# Mutating an antibody Fv against a biotin-binding protein

The starting design was an antibody Fv of 227 residues, and it could not be placed with confidence anywhere on its target, a biotin-binding protein from Alphaproteobacteria. All structures and binding effects described here were computed, not measured.

Target sequence: MTDIMIPNLGNEISEAEITEWLVGIGEEVEEGDVVLLISTTKTALEIEAPVSGKISQINFSEGDLVQIGDVVGQIE

Starting design: VH: QVQLVQSGAEVKKPGASVKVSCKAFGYTFTRSFIHWVRQAPGQGLEWVGWIYPKIGLTRYAQKFQGRVTMTRDTSISTAYMELSRLRSDDTAVYYCARSTRKKPRVLTSWGQGTMVTVSS VL: DIQMTQSPSSVSASVGDRVTIACQASQYISKKLNWYQQRPGKAPQLLIYAASKLASGVPSRFSGSGSGTDFTLTINSLQPEDFATYYCQQFQFEGSTFGGGTKLEIK

Predicted complex (target, then binder):
């Protein structure tokens, strides 16, 4: 079981908005697949699956604010 | 089968604008990214930008920022690239290419290309 | 921007030869590198993604390797239809750049 986390977003940026989940619970992914788009005040960022597996949890909805280090989902 | 069909060749004068279309077939248009890549005669490939059709989100190469606008019409599964203030070194074949949502970095299907010629 | 340097700019080889094409990134890009084949007068086609993964329908004589900044495309047992120009591409979410291309000419 592996956490999907919000990474370091660059200098002076500590939070982002969930723009869109590109996968749902139960969906198979490969390591490196983009699973989530987030937006900062300046840009959008891709969040990648850290491992191959099945999406087991999604902890935030589109439009929610998240911070560096937040666990936004899990892969089993 | 995935297919991207682009609009026909254009001849433009310097200072004009051009709008190239890319109609998508064989997949859900809103579940993929569309990239634009150009190639000047005898030259290599140059990435222009992408659009995510579901929400209209775009990114442009720094070189084109301020001159390019990418849009789409989801009702007809069509992406557009408009390049303004044309100059002779914008003469190129302009390709659209598709990538999937999960692999937005991989250009799996390409349109046939649209030749844009900018001359006096 | 990350610059991609391809070498050689052109190569001539015979059918059956092994050909290796190099691509070097100006910054670390992990395995985020794709290879495309462009035959004369045609749109590019995906050949390799993620440095080493063959795209669907690509013959096994094509292989890719590398990580970080140095990457290679290898064609084993060159065939007449492999006459083309080959491009590497790095791709970050914010932008992408292509290498200058390597033209493969069959003797």
């Amino acid at each position: 079981m592996t956490d999907i986390m919000i990474p370091n977003l660059g200098n002076e940026i500590s939070e982002a908005e969930i723009t869109e989940w590109l996968v749902g619970i139960g969906e198979e992914v490969e390591e490196g697949d983009v699973v989530l788009l987030i937006s900062t005040t300046k840009t959008a960022l891709e969040i990648e699956a850290p491992v191959s597996g099945k999406i087991s949890q999604i902890n935030f909805s589109e439009g929610d604010l998240v911070q560096i280090g937040d666990v936004v989902g899990q892969i089993e | 089968q995935v297919q991207l069909v682009q609009s026909g060749a254009e001849v433009k004068k310097p200072g004009a604008s051009v709008k190239v279309s890319c109609k998508a077939f064989g997949y859900t248009f809103t579940r993929s990214f569309i990239h634009w890549v150009r190639q000047a005669p005898g030259q290599g490939l140059e990435w222009v930008g992408w659009i995510y059709p579901k929400i209209g989100l775009t990114r442009y190469a720094q070189k084109f920022q301020g001159r390019v606008t990418m849009t789409r019409d989801t009702s007809i599964s069509t992406a557009y690239m408009e390049l303004s203030r044309l100059r002779s070194d914008d003469t190129a074949v302009y390709y659209c290419a598709r990538s999937t949502r999960k692999k937005p970095r991989v250009l799996t299907s390409w349109g046939q290309g649209t030749m844009v010629t900018v001359s006096s | 921007d990350i610059q991609m340097t391809q070498s050689p700019s052109s190569v001539s080889a015979s059918v059956g030869d092994r050909v290796t094409i190099a691509c070097q990134a100006s910054q670390y890009i992990s395995k985020k590198l794709n290879w495309y084949q462009q035959r004369p007068g045609k749109a590019p086609q995906l050949l390799i993604y993620a440095a080493s993964k063959l795209a669907s329908g690509v013959p096994s004589r094509f292989s890719g390797s590398g990580s970080g900044t140095d990457f290679t495309l290898t064609i084993n047992s060159l065939q007449p239809e492999d006459f083309a120009t080959y491009y590497c591409q790095q791709f970050q979410f914010e932008g992408s750049t292509f290498g200058g291309g390597t033209k493969l000419e069959i003797k």

Residues are numbered sequentially along each chain, not by an antibody scheme. Each mutant was made from the running best, initially the starting design, and its mutations were carried forward only if it came out ahead.

## Heavy-chain Y52→T

Versus the running best, the Y52→T mutant was predicted to be the weaker binder. A small hydroxyl side chain replaced an aromatic ring in CDR-H2, but neither design had a reliable pose from which to explain the loss.

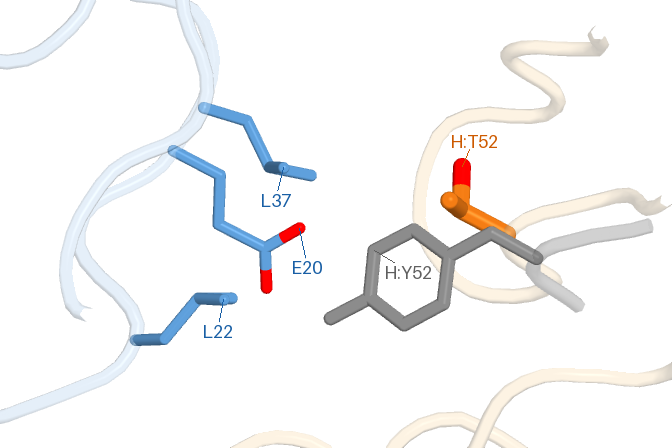
Heavy-chain Y52→T near target E20, L22 and L37, with the old side chain gray, the new one orange and target residues blue. Dashes in these pictures mark polar contacts in a single prediction; some don't hold up in repeat predictions, and the text doesn't count them.

## Heavy-chain K102→N; light-chain K32→Y and F93→H

The Fv bearing these three mutations was expected to stick to the target less well than the running best. It gave up positive charges in CDR-H3 and CDR-L1, possibly a drawback against an acidic target, though its placement remained uncertain.

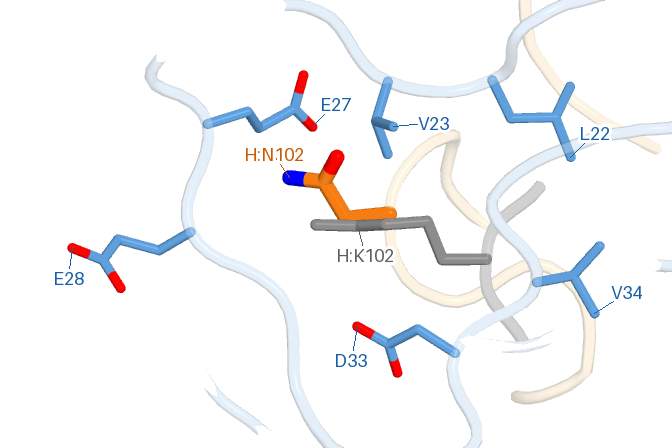
Heavy-chain K102→N near target V23, E27, E28, D33 and V34.

## Heavy-chain R31→S, G56→A and V106→I

Relative to the running best, this mutant was predicted to bind about the same. None of the new side chains, one in each heavy-chain CDR, touched the target consistently, and the starting design was retained.

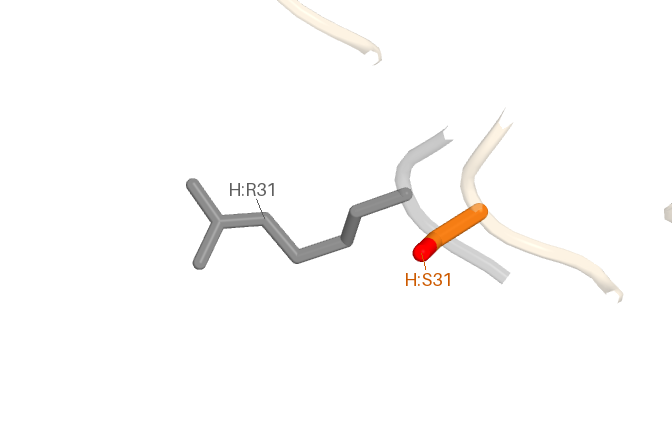
Heavy-chain R31→S, with no target residue close enough to draw.

## Heavy-chain R59→Y and K103→P; light-chain F93→N

This mutant's modelled engagement with the target faded. It lost basic side chains and gained a backbone-restricting proline in CDR-H3, but without a dependable pose the cause stayed open.

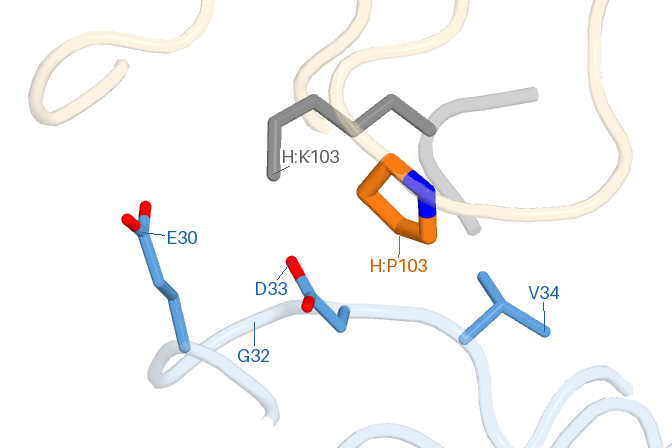
Heavy-chain K103→P near target E30, G32, D33 and V34.

## Heavy-chain R59→N

Checked in silico, R59→N looked like a wash and was not kept. The neutral asparagine made no lasting target contact, and the tie suggested that this CDR-H2 charge mattered little in the starting design.

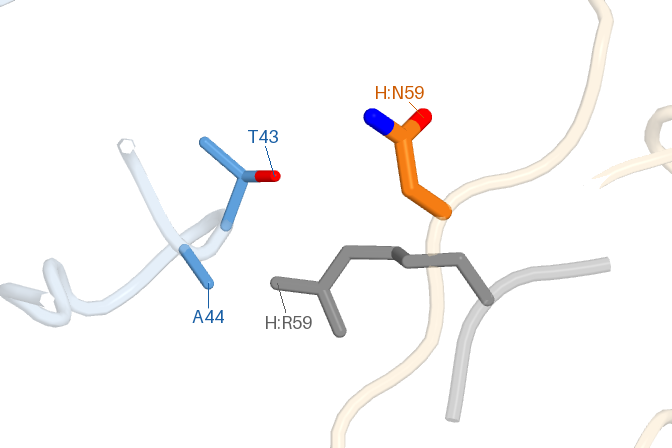
Heavy-chain R59→N near target T43 and A44.

## Heavy-chain K54→R, L57→I and K103→R

Between the running best and this mutant, the better predicted binder was the running best. All three swaps preserved charge or hydrophobic character while altering shape. Neither design docked convincingly, so contacts offered no explanation.

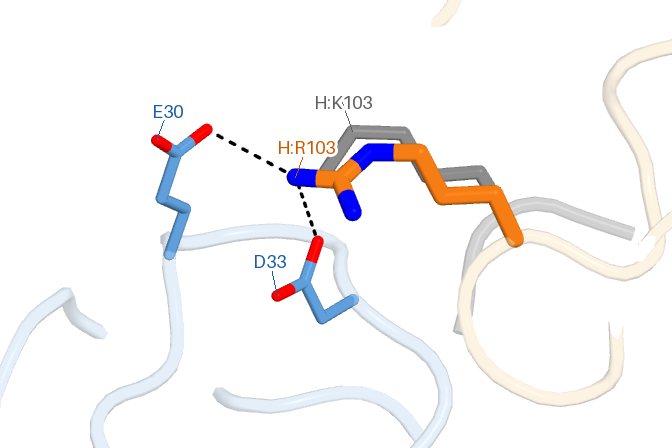
Heavy-chain K103→R near target E30 and D33.

## Heavy-chain T100→P; light-chain F91→Y and F93→H

Versus the running best, this mutant was predicted to be a far stronger binder. It became the running best, and all three mutations were carried forward.

The Fv now had a defined pose, although none of the new residues held a steady contact. Instead, the basic heavy-chain residues K54, R101, K103 and R105 paired with target carboxylates. Proline may have stiffened CDR-H3, or the CDR-L3 changes may have adjusted how the loops sat together, but no single mutation could be credited.

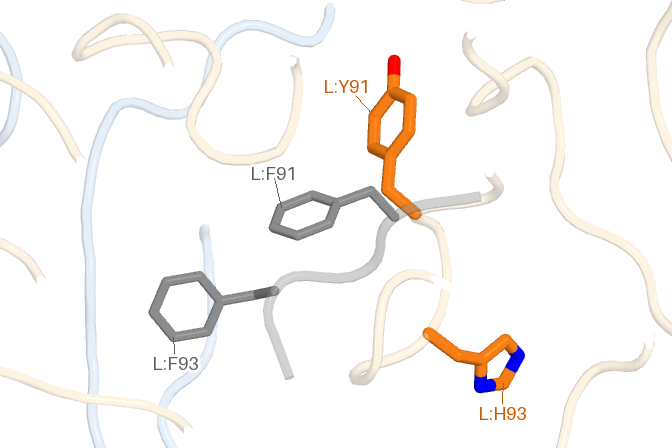
Light-chain F93→H and F91→Y, with the old binder laid onto the new pose and no target residue near enough to draw.

## Heavy-chain L57→I

The Fv bearing L57→I was predicted to hold the target less well than the running best. In CDR-H2, leucine had grazed target T19 and L37, whereas isoleucine kept no regular contact. Branching closer to the backbone may have fitted this patch poorly, and a new hydrogen bond from heavy-chain Y52 to target E20 apparently did not compensate.

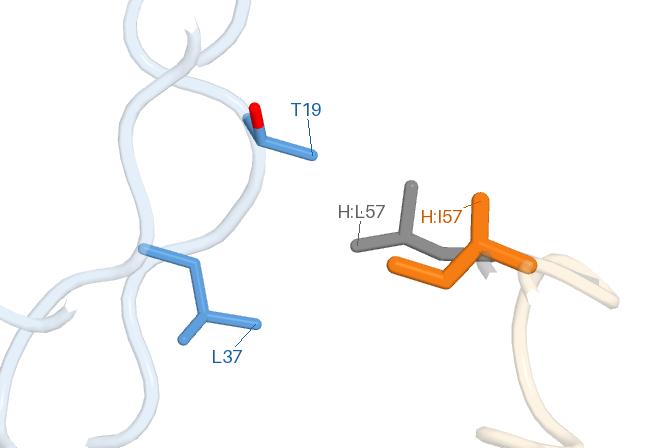
Heavy-chain L57→I near target T19 and L37.

## Heavy-chain K103→R, P104→I and R105→Y

Relative to the running best, this CDR-H3 mutant was computed to bind worse. Heavy-chain K103 had formed salt bridges with target E30 and D33, but arginine only brushed D33. Isoleucine rested against target V34 as proline had.

Tyrosine replaced the salt bridge to target E46 with a hydrogen bond and packing, while heavy-chain W50 gained contacts with target A44 and E46. The lost charge pairs plausibly outweighed these additions.

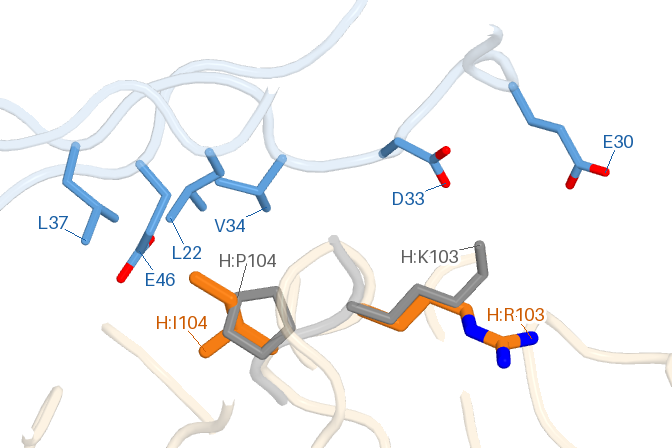
Heavy-chain P104→I and K103→R near target E30, D33, V34 and E46.

## Heavy-chain R31→Q, K54→S and R101→F

With these mutations, predicted engagement fell sharply, and the Fv lost its defined pose. Heavy-chain R31 had only skimmed target L22, but heavy-chain K54 had formed a salt bridge with target E20. Heavy-chain R101 had paired with target E27, lain against target L22 and hydrogen-bonded to its backbone. Phenylalanine can pack but cannot supply those polar interactions, making it a likely contributor alongside the lost lysine.

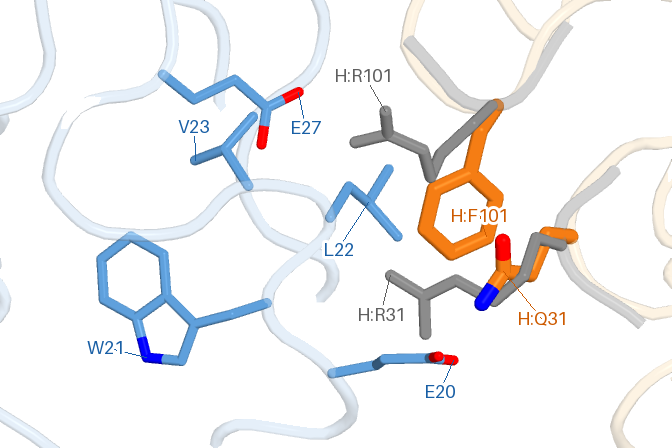
Heavy-chain R101→F and R31→Q near target E20, L22 and E27.

## Heavy-chain R105→N

Checked in silico, R105→N looked like an upgrade, and it joined the running best. The salt bridge from this CDR-H3 position to target E46 became a hydrogen bond. That carboxylate could evidently accept a shorter, neutral partner, although the contact alone did not explain the improvement.

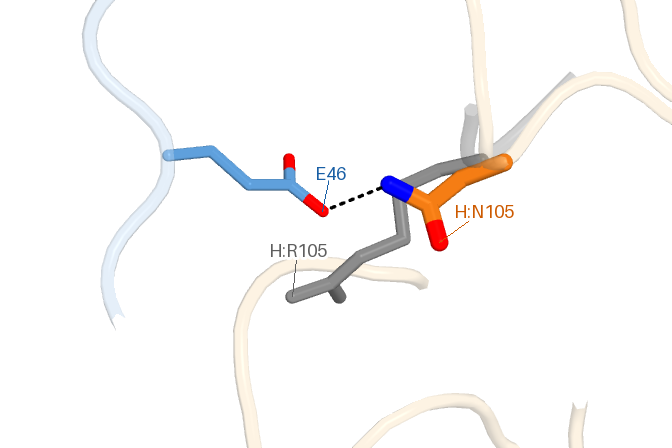
Heavy-chain R105→N beside target E46.

## Heavy-chain I55→N, R101→F and K102→T

Of the running best and this mutant, the running best was by far the better predicted binder. The mutant could no longer be placed reliably.

Heavy-chain I55 had only lightly touched target T19 and E20, but heavy-chain K102 had been deeply involved. It had packed against target V23 and D33, paired with E27 and hydrogen-bonded to the backbone of E28, while its own backbone bonded to that of V34. Threonine lacks lysine's reach and charge, and losing heavy-chain R101 as well probably left target E27 unpartnered.

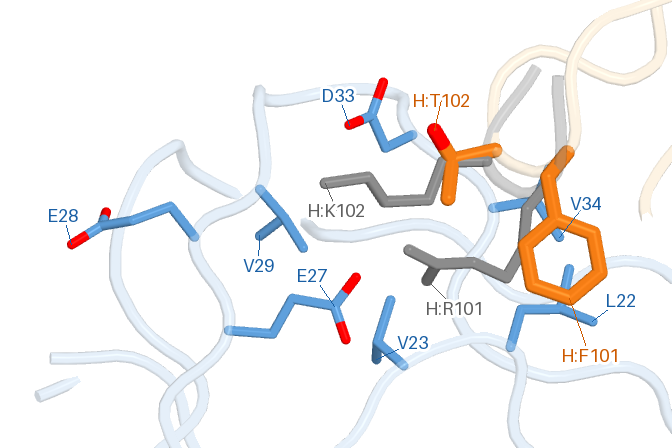
Heavy-chain K102→T and R101→F near target L22, V23, E27, E28, D33 and V34.

## Heavy-chain R31→S and N105→R; light-chain K32→R

Versus the running best, this mutant was modelled as the weaker binder. Serine lost the faint contacts of heavy-chain R31 with target E20 and W21. Heavy-chain R105 restored the salt bridge to target E46, and light-chain R32 kept the one lysine had made with target E48. Undoing the previous gain may have contributed, but the contacts showed no clear culprit.

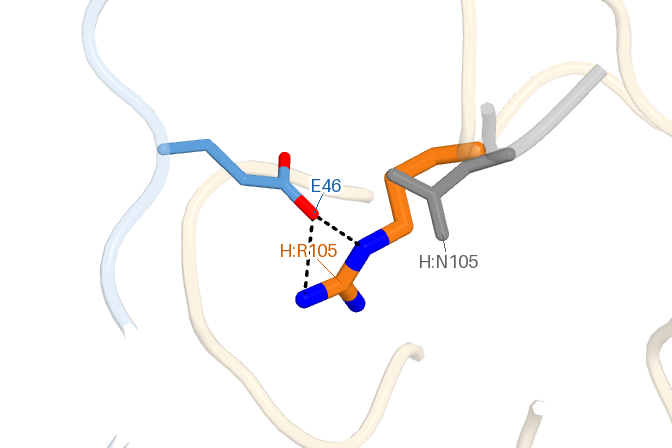
Heavy-chain N105→R beside target E46.

## Heavy-chain K54→F

The Fv bearing K54→F was expected to stick far less well than the running best. Phenylalanine still lay against target E20 but could not form lysine's salt bridge.

Other contacts shifted too. Heavy-chain R101 left target E27 for E20 and the backbone of W21, heavy-chain Y52 gained a hydrogen bond to target E20, and heavy-chain F33 came away from target L22. This single mutation suggested that a positive charge here helped keep the wider interface in register.

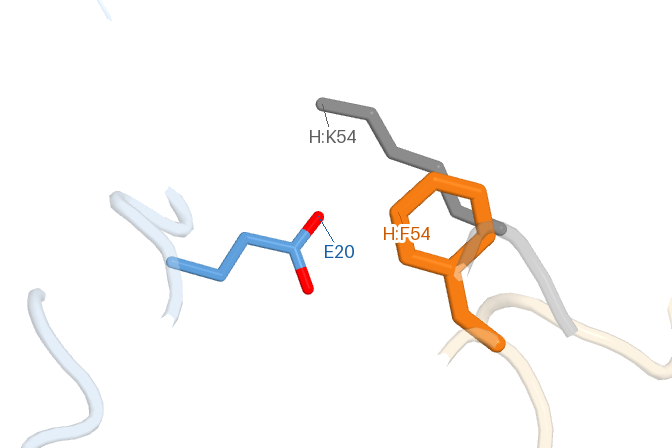
Heavy-chain K54→F beside target E20.

## Heavy-chain K54→Q, P104→F and N105→Y

Relative to the running best, this mutant was predicted to bind far worse. Phenylalanine extended proline's packing from target V34 to L37 and E46. Tyrosine kept the hydrogen bond to target E46 and added packing, and heavy-chain W50 again reached target A44 and E46.

However, neutral glutamine scarcely met target E20, heavy-chain R101 lost its bridge to target E27, and heavy-chain Y52 lost its packing against target L22. Extra aromatic contact seemed a poor exchange for charge pairing.

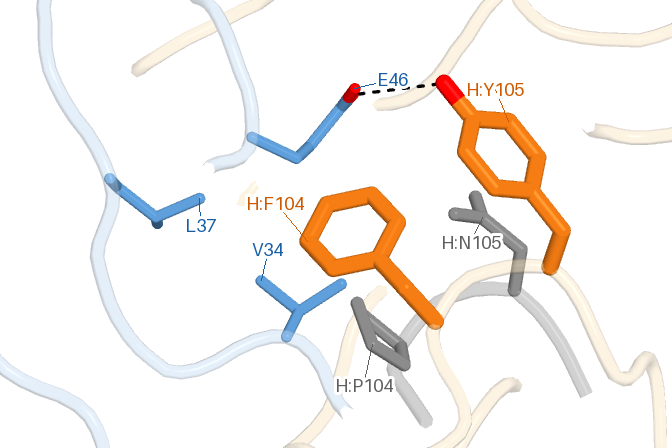
Heavy-chain P104→F and N105→Y near target V34, L37 and E46.

## Heavy-chain R59→L, R101→K and P104→R

Computed engagement dropped steeply with these mutations, leaving no trustworthy pose. Heavy-chain R59 had only grazed target T43 and A44, so the CDR-H3 changes were likelier causes. Lysine kept the charge of heavy-chain R101 but lacked its broad hydrogen-bonding group, while arginine put a flexible, charged side chain where proline had met hydrophobic target V34.

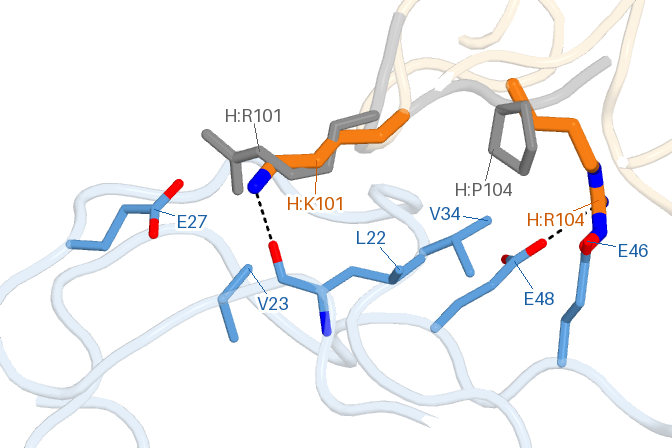
Heavy-chain R101→K and P104→R near target L22, E27, V34 and E46.

## Light-chain H93→F

In silico, the H93→F reversion looked like an even trade, so histidine stayed. Neither residue contacted the target consistently, although heavy-chain L57 now packed against target T19. The tie hinted that the earlier large gain owed more to heavy-chain T100→P, light-chain F91→Y or both.

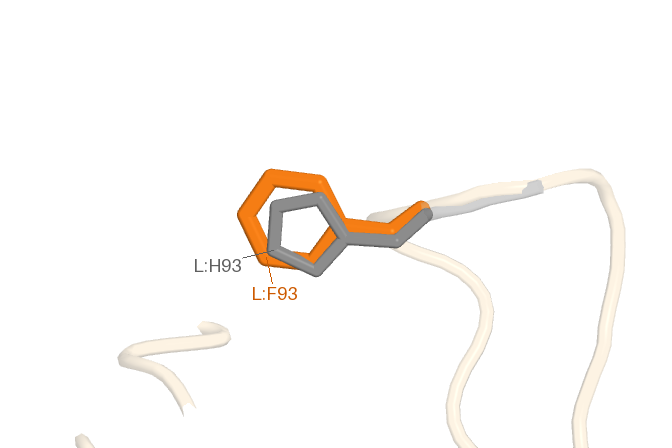
Light-chain H93→F, with no target residue close enough to draw.

## Heavy-chain R31→D, S32→G and N105→R

Between the running best and this mutant, the better predicted binder was the mutant, and all three mutations were kept. In CDR-H1, aspartate gave up arginine's slight contact with target E20 and W21, and glycine, like serine, made no steady contact. Heavy-chain R105 again turned the hydrogen bond with target E46 into a salt bridge.

Elsewhere, heavy-chain I55 took over packing against target E20 from heavy-chain K54, and light-chain E94 gained a hydrogen bond to target T43. Since arginine had earlier trailed asparagine at heavy-chain position 105, the CDR-H1 changes may have helped indirectly by altering how the Fv sat.

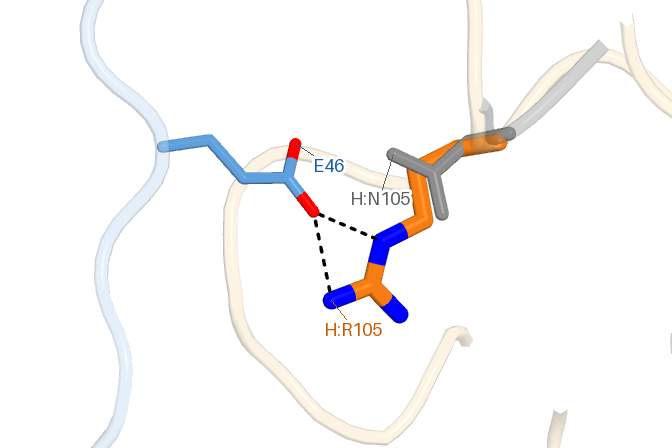
Heavy-chain N105→R beside target E46.

## The overall best design

That last mutant was the overall best, with a confidently modelled interface and far better predicted binding than the start. It carried heavy-chain R31→D, S32→G and T100→P, plus light-chain F91→Y and F93→H. None of these residues made steady contact with the target, so any benefit from them was probably indirect.

Final design: VH: QVQLVQSGAEVKKPGASVKVSCKAFGYTFTDGFIHWVRQAPGQGLEWVGWIYPKIGLTRYAQKFQGRVTMTRDTSISTAYMELSRLRSDDTAVYYCARSPRKKPRVLTSWGQGTMVTVSS VL: DIQMTQSPSSVSASVGDRVTIACQASQYISKKLNWYQQRPGKAPQLLIYAASKLASGVPSRFSGSGSGTDFTLTINSLQPEDFATYYCQQYQHEGSTFGGGTKLEIK

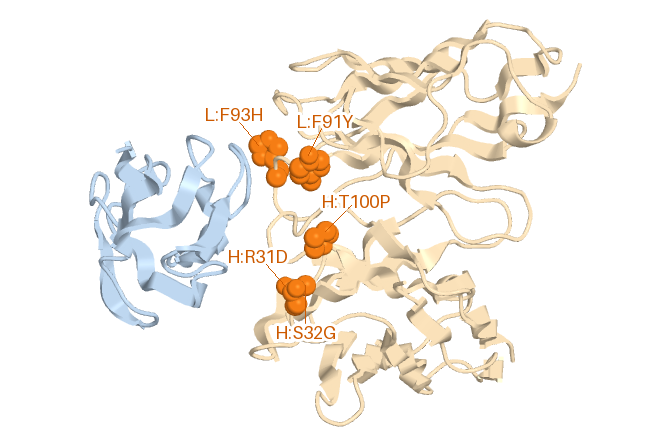
The whole final complex, with the target pale blue, the binder pale orange and side chains that differ from the start as orange spheres.

## What this target wants from a binder

The predictions favored positive side chains matched to the target's acidic strands and loops. In the heavy chain, that meant K54 for target E20, R101 and K102 for target E27 and nearby backbone, and K103 for target E30 and D33. Light-chain K32 paired with target E48, and light-chain E94 hydrogen-bonded to target T43. Target E46 accepted arginine or asparagine at heavy-chain position 105.

Packing completed the fit: heavy-chain aromatics F33 and Y52 against target L22, heavy-chain I55 and L57 against target E20 and T19, and compact heavy-chain P104 against target V34.

Single mutations argued against phenylalanine at heavy-chain position 54, threonine at 52 and isoleucine at 57. Every mutant that altered heavy-chain residues 101 to 104 also fared worse, though always with several mutations at once. Overall, the predictions favored preserving that stretch, avoiding trades of its charges for bulk, and varying the loop residues just outside the contact surface.